# Reading a nanobody interface on a plant LYR motif protein

A glutamate sits on a helix beside a patch of hydrophobic side chains, offering hydrogen bonds at the edge of a greasy surface. It marks the site on our target, an LYR motif domain-containing protein from a flowering plant, where we compare variants of a nanobody. Every structure and binding outcome here is computed, and none is measured.

Target: MAKGSGLIWATAEDLARNRPVVLSLYRQILRALNSPELPLGHAARLAKKAECRAIFIFGAEERSLHNIRDLVEAARHTLGLLNRGRLP

Starting nanobody: QVQLVETGGGLVQPGGSLRLSCTASGFGFRIYAMNWVRQAPGKGLEWLSGIISFRGSTYYADSVKGRFTISRDNAKNTLYLQMNSLQPDDTAVYFCAKSNHLLLQLVPDLDGDYYWGQGTQVTVSS

A model of the two together, with the target as the first chain:
């Protein structure tokens, strides 16, 4: 049950429900980083993939519902930029 | 919500140094890439530097490379910019920036995709 002090913490059920969404976004971002429409050389692509991996590892530790939703939305925005050929 | 507060600006002589701070709240600071940008009088926004969460890798615009150093303290939710060898054309309002996307851009799109603080004025003058 959420506390009345202002923050709402994710339950185990919240985390389980969120996990397939996060994994899908992760895979989609990695695939988008391979797009030839991006002006990235081979080394730069590897660096961006490593950055992406670290961000999702760090984000998986988040337990605030607000911060989890914010991170998911940021991931969706990232994918949108990449799909439009924008260099991250 | 997202709040970024820049401090540490001021008046400094050419060749001098300043350290800017940006205190962040309202988001998971340690996860996001963070940036410094500036706006000089009569000019548009200029991206200066960025730092990613992983390994703390840093990136710099050519105009500041070798003179400015970006760093972060995730325990304090604070971003820093050490500015050395300051010159008059470094005079600007300096902003801390958080993107609404995850990855650091090498040539950031500053249109609408960032949250900003109020800025801190840096003036380099004799």
């Amino acid at each position: 049950m959420a506390k009345g002090s202002g923050l709402i913490w994710a339950t185990a059920e919240d985390l389980a429900r969120n996990r397939p969404v996060v994994l899908s976004l992760y895979r989609q971002i990695l695939r988008a980083l391979n797009s030839p429409e991006l002006p990235l050389g081979h080394a730069a692509r590897l660096a961006k993939k490593a950055e992406c991996r670290a961000i999702f590892i760090f984000g998986a530790e988040e337990r605030s519902l607000h911060n989890i939703r914010d991170l998911v939305e940021a991931a969706r925005h990232t994918l949108g930029l990449l799909n439009r050929g924008r260099l991250p | 919500q997202v709040q970024l507060v820049e401090t540490g600006g001021g008046l400094v002589q050419p060749g001098g140094s300043l350290r800017l701070s940006c205190t962040a709240s309202g988001f998971g600071f340690r996860i996001y890439a963070m940036n410094w940008v500036r706006q000089a009088p009569g000019k548009g926004l200029e991206w200066l530097s960025g730092i990613i969460s992983f390994r703390g890798s840093t990136y710099y615009a050519d105009s500041v490379k070798g003179r400015f150093t970006i760093s972060r303290d995730n325990a304090k939710n604070t971003l820093y910019l050490q500015m050395n060898s300051l010159q008059p054309d470094d005079t600007a309002v300096y902003f801390c920036a958080k993107s609404n996307h995850l990855l650091l851009q090498l040539v950031p799109d500053l249109d609408g995709d960032y949250y900003w603080g109020q800025g801190t004025q840096v003036t380099v003058s004799s």

Numbering runs sequentially along each chain, without an antibody scheme. Target residues are labelled as such, and all others are the nanobody's. Of its three binding loops, CDR1 initially touches target L71, CDR2 meets the glutamate, target E51, and CDR3 supplies most of the contact. Each candidate is built from the working design, the best so far, and compared with it.

## The CDR1 edge and the CDR3 core

The first candidate combines G28L in CDR1 with R55T in CDR2. G28 grazes target N67, and R55 has no stable contact. Predicted affinity improves, and both mutations enter the working design. L28 rests against target E62 and N67, while T55 finds no lasting partner. Leucine plausibly adds surface that glycine lacks, though the pair cannot be separated.

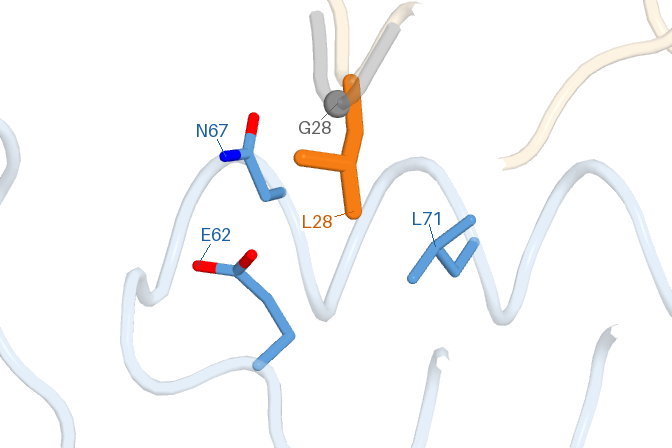
G28L beside target E62, N67 and L71, with the old side chain gray, the new one orange and target residues blue. The close-ups each come from a single predicted structure, whose polar contacts are dashed; a bond that most other predictions lack is treated as absent in the text.

Next come I31D and L102H. I31 lies against target F58 and L71, while L102 in CDR3 contacts target I55, A74 and A75 and makes a backbone hydrogen bond to target T78. Modelling places this candidate far below the working design. No reliable pose emerges, probably because two hydrophobic contacts are handed to polar groups that are costly to bury.

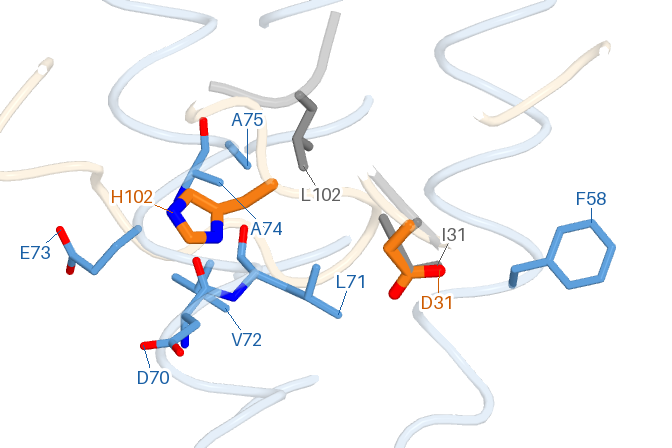
L102H and I31D laid onto the earlier design's pose, near target F58, L71, A74 and A75.

G26N and L103A alter a glycine that brushes target H66 and a leucine nestled among target E51, C52, T78 and P88. Under this variant, interaction is predicted to be favoured, and both are kept. N26 still only brushes target H66, and A103 retains just a light touch on target E51. Elsewhere, I52 and L104 loosen their hold on that glutamate, but L28 and Y32 gain hydrogen bonds to target D70, and I31 reaches target I55. A better seated CDR1 may outweigh the lost packing.

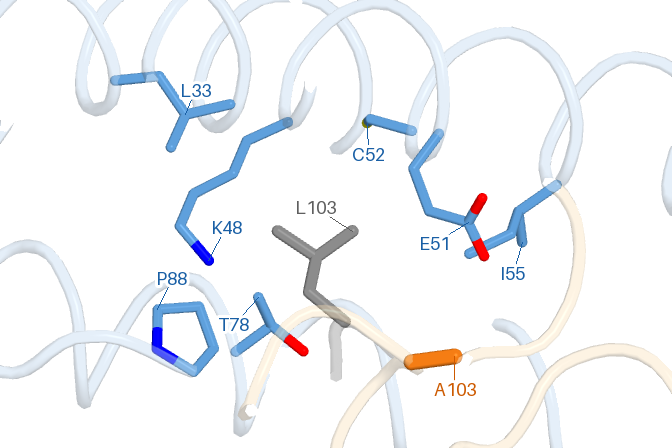
L103A among target E51, C52, T78 and P88.

N100Y and L102H change two CDR3 residues. N100 leans on target H77, and L102 covers target I55, F56, A74, A75 and T78. The pair leaves a far weaker predicted binder, with no dependable pose. Histidine at 102 is again a suspect, although tyrosine's bulk could contribute.

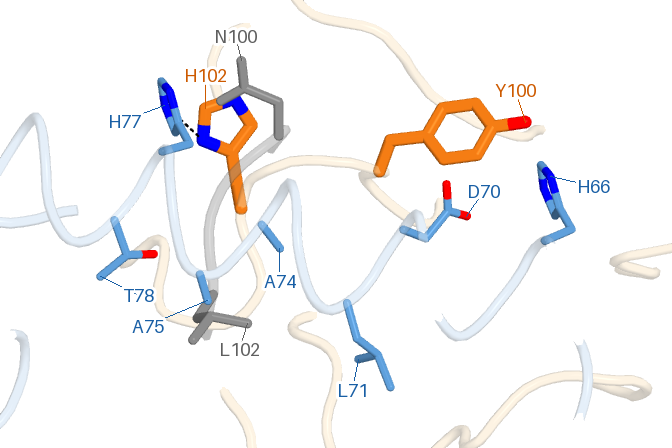
L102H and N100Y near target A74, A75, H77 and T78.

## Around the target's glutamate

R30K and S53T are both conservative. R30 lies on target F58, while S53 hydrogen-bonds to target E51 through backbone and side chain. This variant is expected to bind worse. K30 keeps its contact, but T53 disengages, and F54 and T55 lose their backbone bonds to the glutamate. Threonine's extra methyl may disturb the turn that presents these groups.

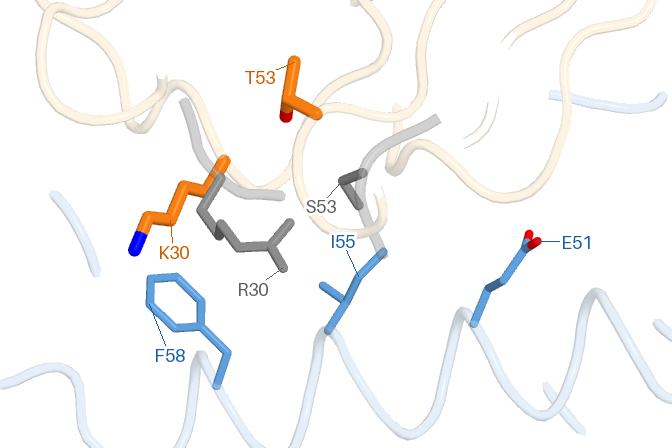
R30K and S53T with target E51, I55 and F58.

L102S and L106W replace the leucine on the patch around target I55 and F56 and another that skims target K48. Predicted affinity is severely compromised. With no trustworthy pose, there are no new contacts to read, but serine is probably too small and polar for that patch.

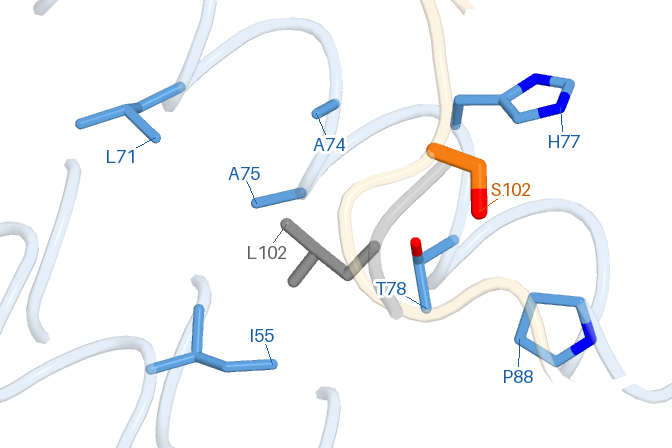
L102S facing target I55, A74, A75 and T78.

I52S comes with A103L, which restores the starting leucine. Both outgoing residues only graze target E51. The prediction puts this candidate far above the working design, which now takes both mutations. S52 remains at the margin, while L103 fills the space among target L33, E51, C52, T78 and P88, although F54, H101 and L104 each shed some packing. Refilling this pocket is a plausible gain. However, the earlier pair that removed leucine also helped, so serine may share the credit.

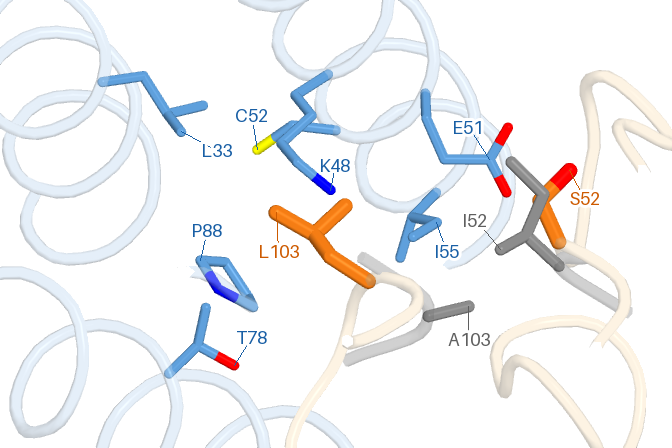
A103L and I52S with target L33, E51, C52, T78 and P88.

## The acidic anchors and their neighbours

Y32R and T55S affect contacts with both acidic anchors. Y32 hydrogen-bonds to target D70 and lies against it and target A74, while T55 now bonds to and rests on target E51. Under this variant, modelled interaction is strongly disfavoured. R32 forms a salt bridge with target D70 and S55 keeps the hydrogen bonds, but both lose their packing, and L28 lets go of target F58 and D70. An exposed charge pair may be poor compensation for a close fit.

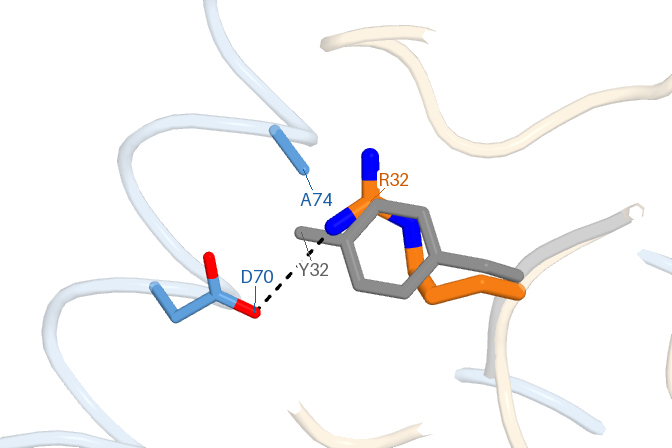
Y32R beside target D70 and A74.

T55K and L103Q replace that same threonine on target E51 and the leucine in the pocket by target L33 and C52. They leave the nanobody a weaker binder in the prediction. K55 makes no stable contact despite its complementary charge, and Q103 only skims target E51 and P88. New contacts appear, including a salt bridge from K98 to target D70, but they apparently cannot offset a vacated pocket and a looser CDR2.

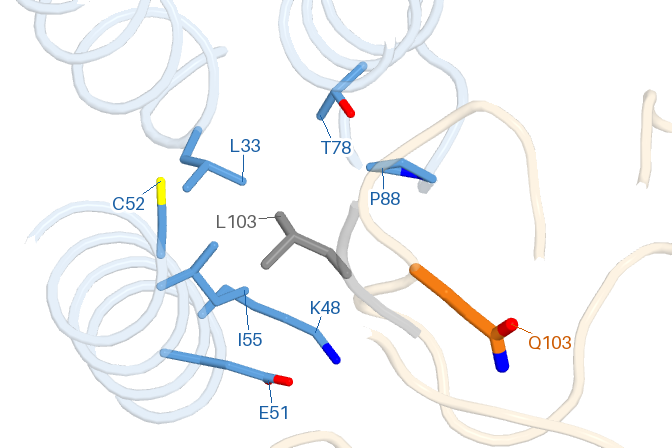
L103Q among target L33, E51, C52 and P88.

Y32R is now paired with Q105I, replacing the tyrosine on target D70 and A74 and a glutamine on target P88. Computed affinity drops sharply. I105 reaches target L82 and L87, and R32 again forms its salt bridge while L28 loses target F58 and D70. The repeated pattern suggests that arginine unsettles CDR1, though it is never tested alone.

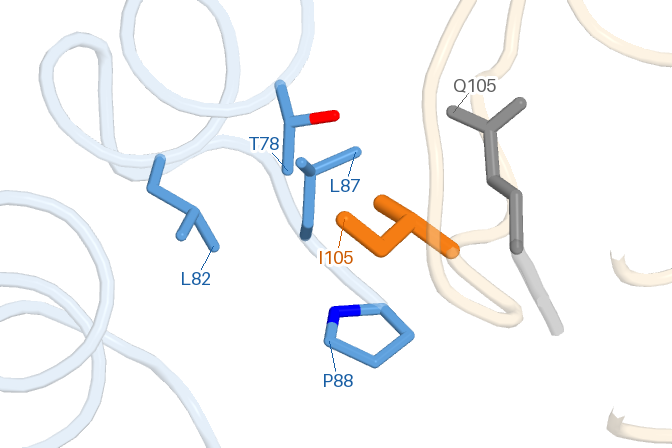
Q105I near target L82, L87 and P88.

Y32W and N100D exchange the tyrosine bonded to target D70 and the asparagine against target H77. Modelling ranks the pair far below the working design. D100 adds a hydrogen bond to target H77, but W32 keeps only target A74, and L28, I31 and T55 each lose a contact. A ring alone seems insufficient at 32, where tyrosine's size and hydroxyl may both matter.

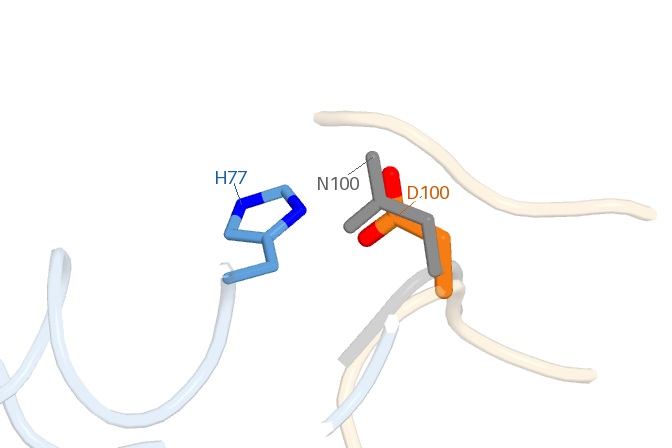
N100D next to target H77.

## Across the helical face

F54W and H101F enlarge two rings. F54 spans target A54, I55 and F58 and makes a backbone bond to target E51, while H101 sits on target H77, T78 and L81. Under this variant, interaction is predicted to be heavily disfavoured. F101 keeps histidine's partners, whereas W54 loses target I55 and the backbone bond. The larger indole probably fits this surface poorly.

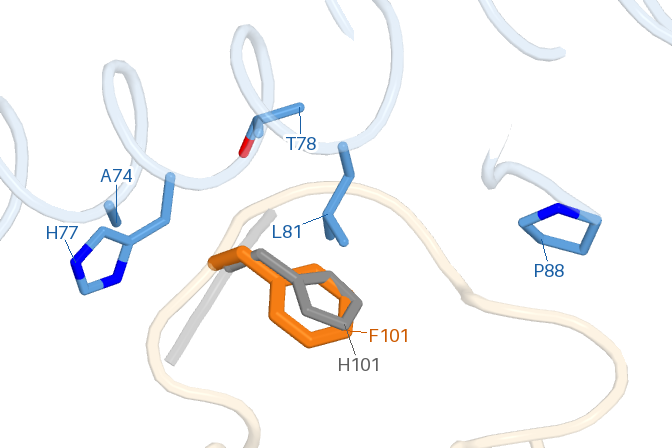
H101F against target H77, T78 and L81.

T55V removes the hydroxyl bonded to target E51, and L102M changes the leucine on the patch around target I55 and F56. The result is predicted to be about as good a binder, so the working design stands. V55 retains packing and the backbone bond, and M102 reproduces leucine's contacts. Unlike histidine or serine, methionine offers a flexible nonpolar chain, which likely explains its acceptance.

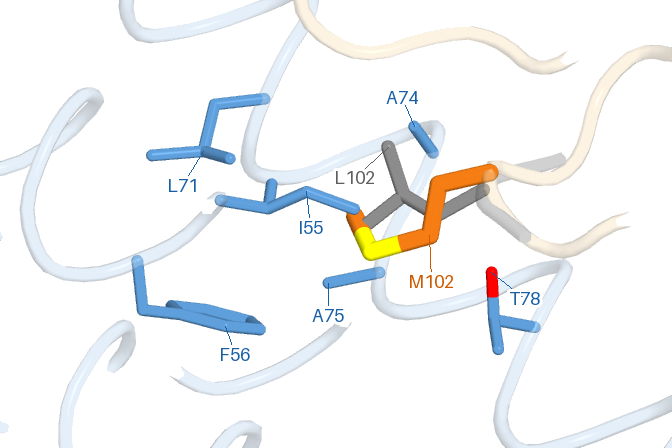
L102M among target I55, F56, A74, A75 and T78.

L28N accompanies T55S. L28 contacts target F58 and N67 and makes a backbone bond to target D70, while T55 holds target E51. This variant is expected to bind far worse. N28 bonds to target E62 instead, S55 scarcely reaches the glutamate, and I31 and Y32 lose packing. Removing nonpolar surface may loosen both loops.

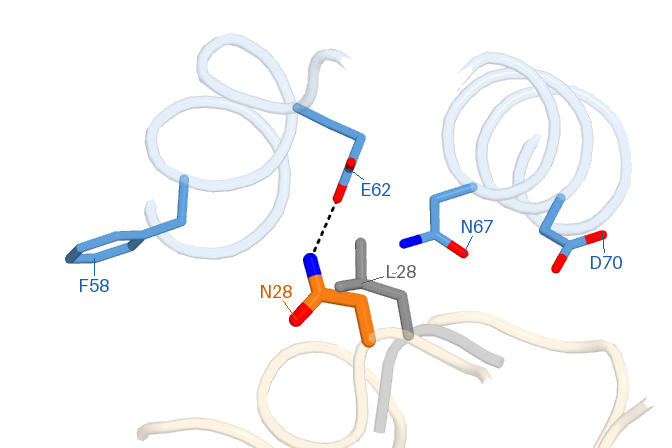
L28N with target F58, E62, N67 and D70.

H101F returns alongside V107D. H101 rests on target H77, T78 and L81, and V107 has no lasting contact. Predicted affinity is essentially unaltered, and neither mutation is adopted. F101 keeps those partners and adds target P88, while D107 stays free. This tolerance points towards F54W as the likelier liability in the earlier pairing.

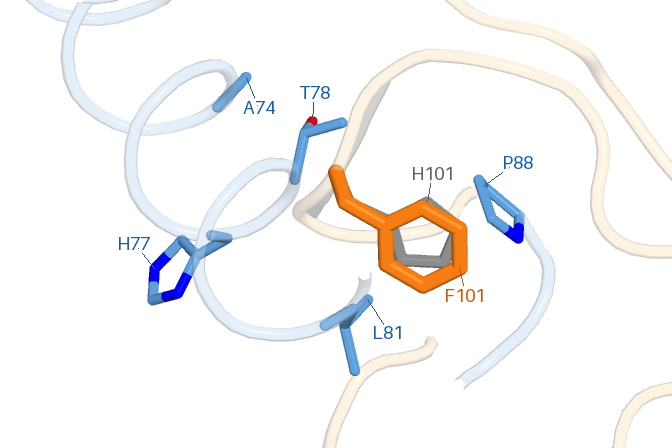
H101F beside target H77, T78, L81 and P88.

F54Y adds a hydroxyl to the ring on target A54, I55 and F58, and H101G removes the side chain on target H77, T78 and L81. The calculation places them far below the working design. Y54 keeps its packing but loses the backbone bond to target E51, and G101 hardly reaches the helix. L28, R30 and I31 also lose packing, which a new salt bridge from R30 to target E62 apparently cannot repay. Either mutation could be responsible.

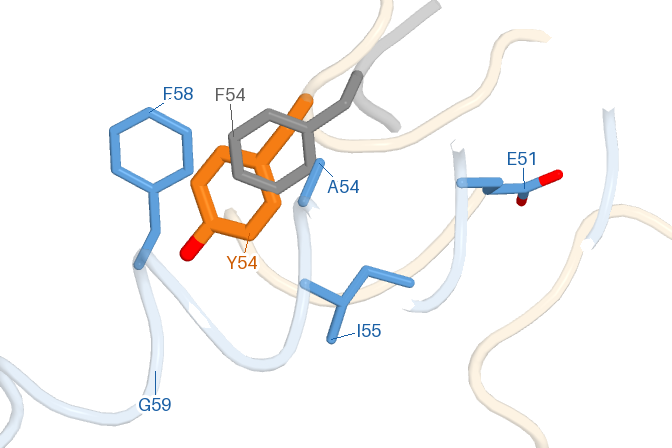
F54Y near target E51, A54, I55 and F58.

S53N and F54L alter neighbours that both bond to target E51, with F54 also covering target A54, I55 and F58. Under this variant, computed interaction is strongly disfavoured. N53 shifts to target I55, L54 touches only target A54, and neither bonds to the glutamate. CDR1 loses packing too, suggesting that the two loops support each other.

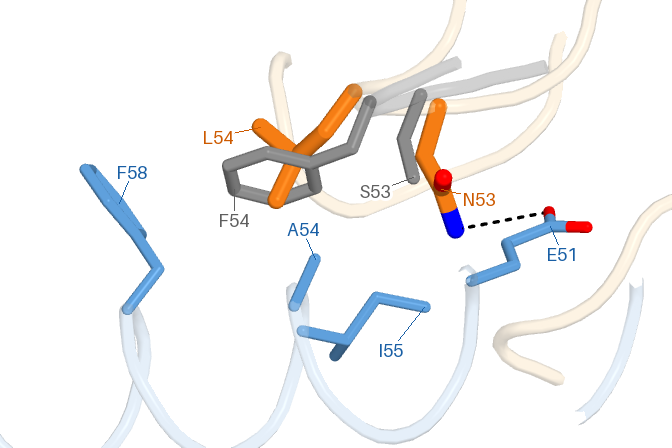
F54L and S53N with target E51, A54, I55 and F58.

## The CDR3 pocket

L103F and L104V replace the leucine among target L33, E51, C52, T78 and P88 and its neighbour, whose backbone bonds to target K48. They leave a weaker predicted binder. F103 additionally reaches target I29 and K48, but V104 loses the backbone bond, and L102 loses target F56 and A75. The larger ring, or valine's branching near the backbone, may lever CDR3 out of position.

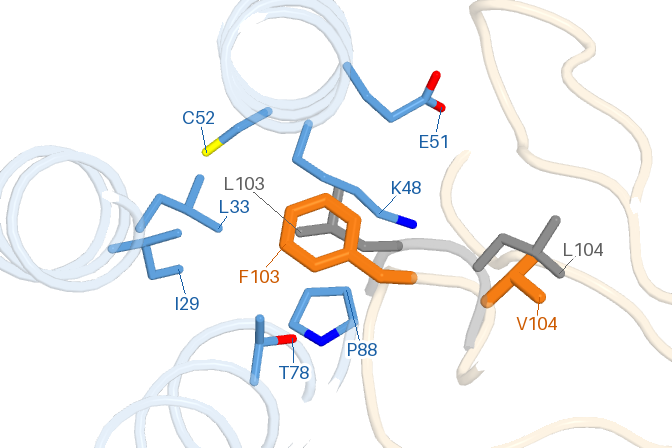
L103F and L104V among target I29, L33, K48, C52 and P88.

## What this target wants from a binder

The best design overall is the one formed by I52S and A103L, predicted to bind far better than the start. It carries G26N, G28L, I52S and R55T, with position 103 back to leucine.

Final nanobody: QVQLVETGGGLVQPGGSLRLSCTASNFLFRIYAMNWVRQAPGKGLEWLSGISSFTGSTYYADSVKGRFTISRDNAKNTLYLQMNSLQPDDTAVYFCAKSNHLLLQLVPDLDGDYYWGQGTQVTVSS

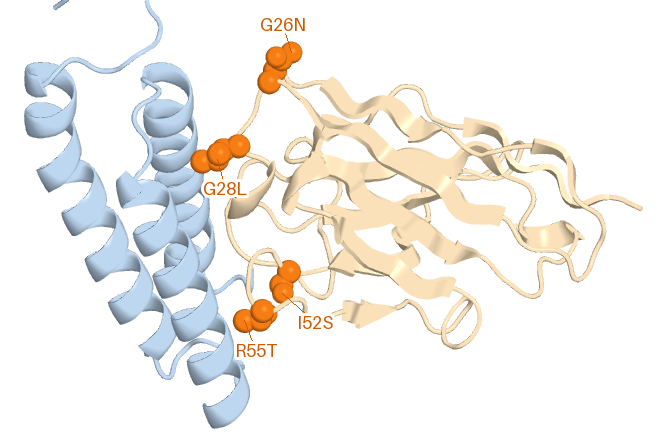
The final complex, with the target pale blue, the binder pale orange and side chains that differ from the start as orange spheres.

The predictions favour a nonpolar core in CDR3: leucine or methionine at 102 against target I55, F56, A74 and A75, and leucine at 103 beside target L33 and C52. Position 101 accepts a histidine or phenylalanine ring along target H77 and L81.

Around target E51, they favour a small serine at 53, phenylalanine at 54 and threonine or valine at 55, a combination that preserves the backbone hydrogen bonds. In CDR1, they favour L28 and I31 on target F58, with Y32 both packing against and bonding to target D70.

They discourage polar replacements at 28, 31, 102 and 103, resized rings at 32 and 54, and trading a snug fit for a salt bridge. Because the mutations come in pairs, these preferences are inferences, best supported where a pattern recurs with different partners.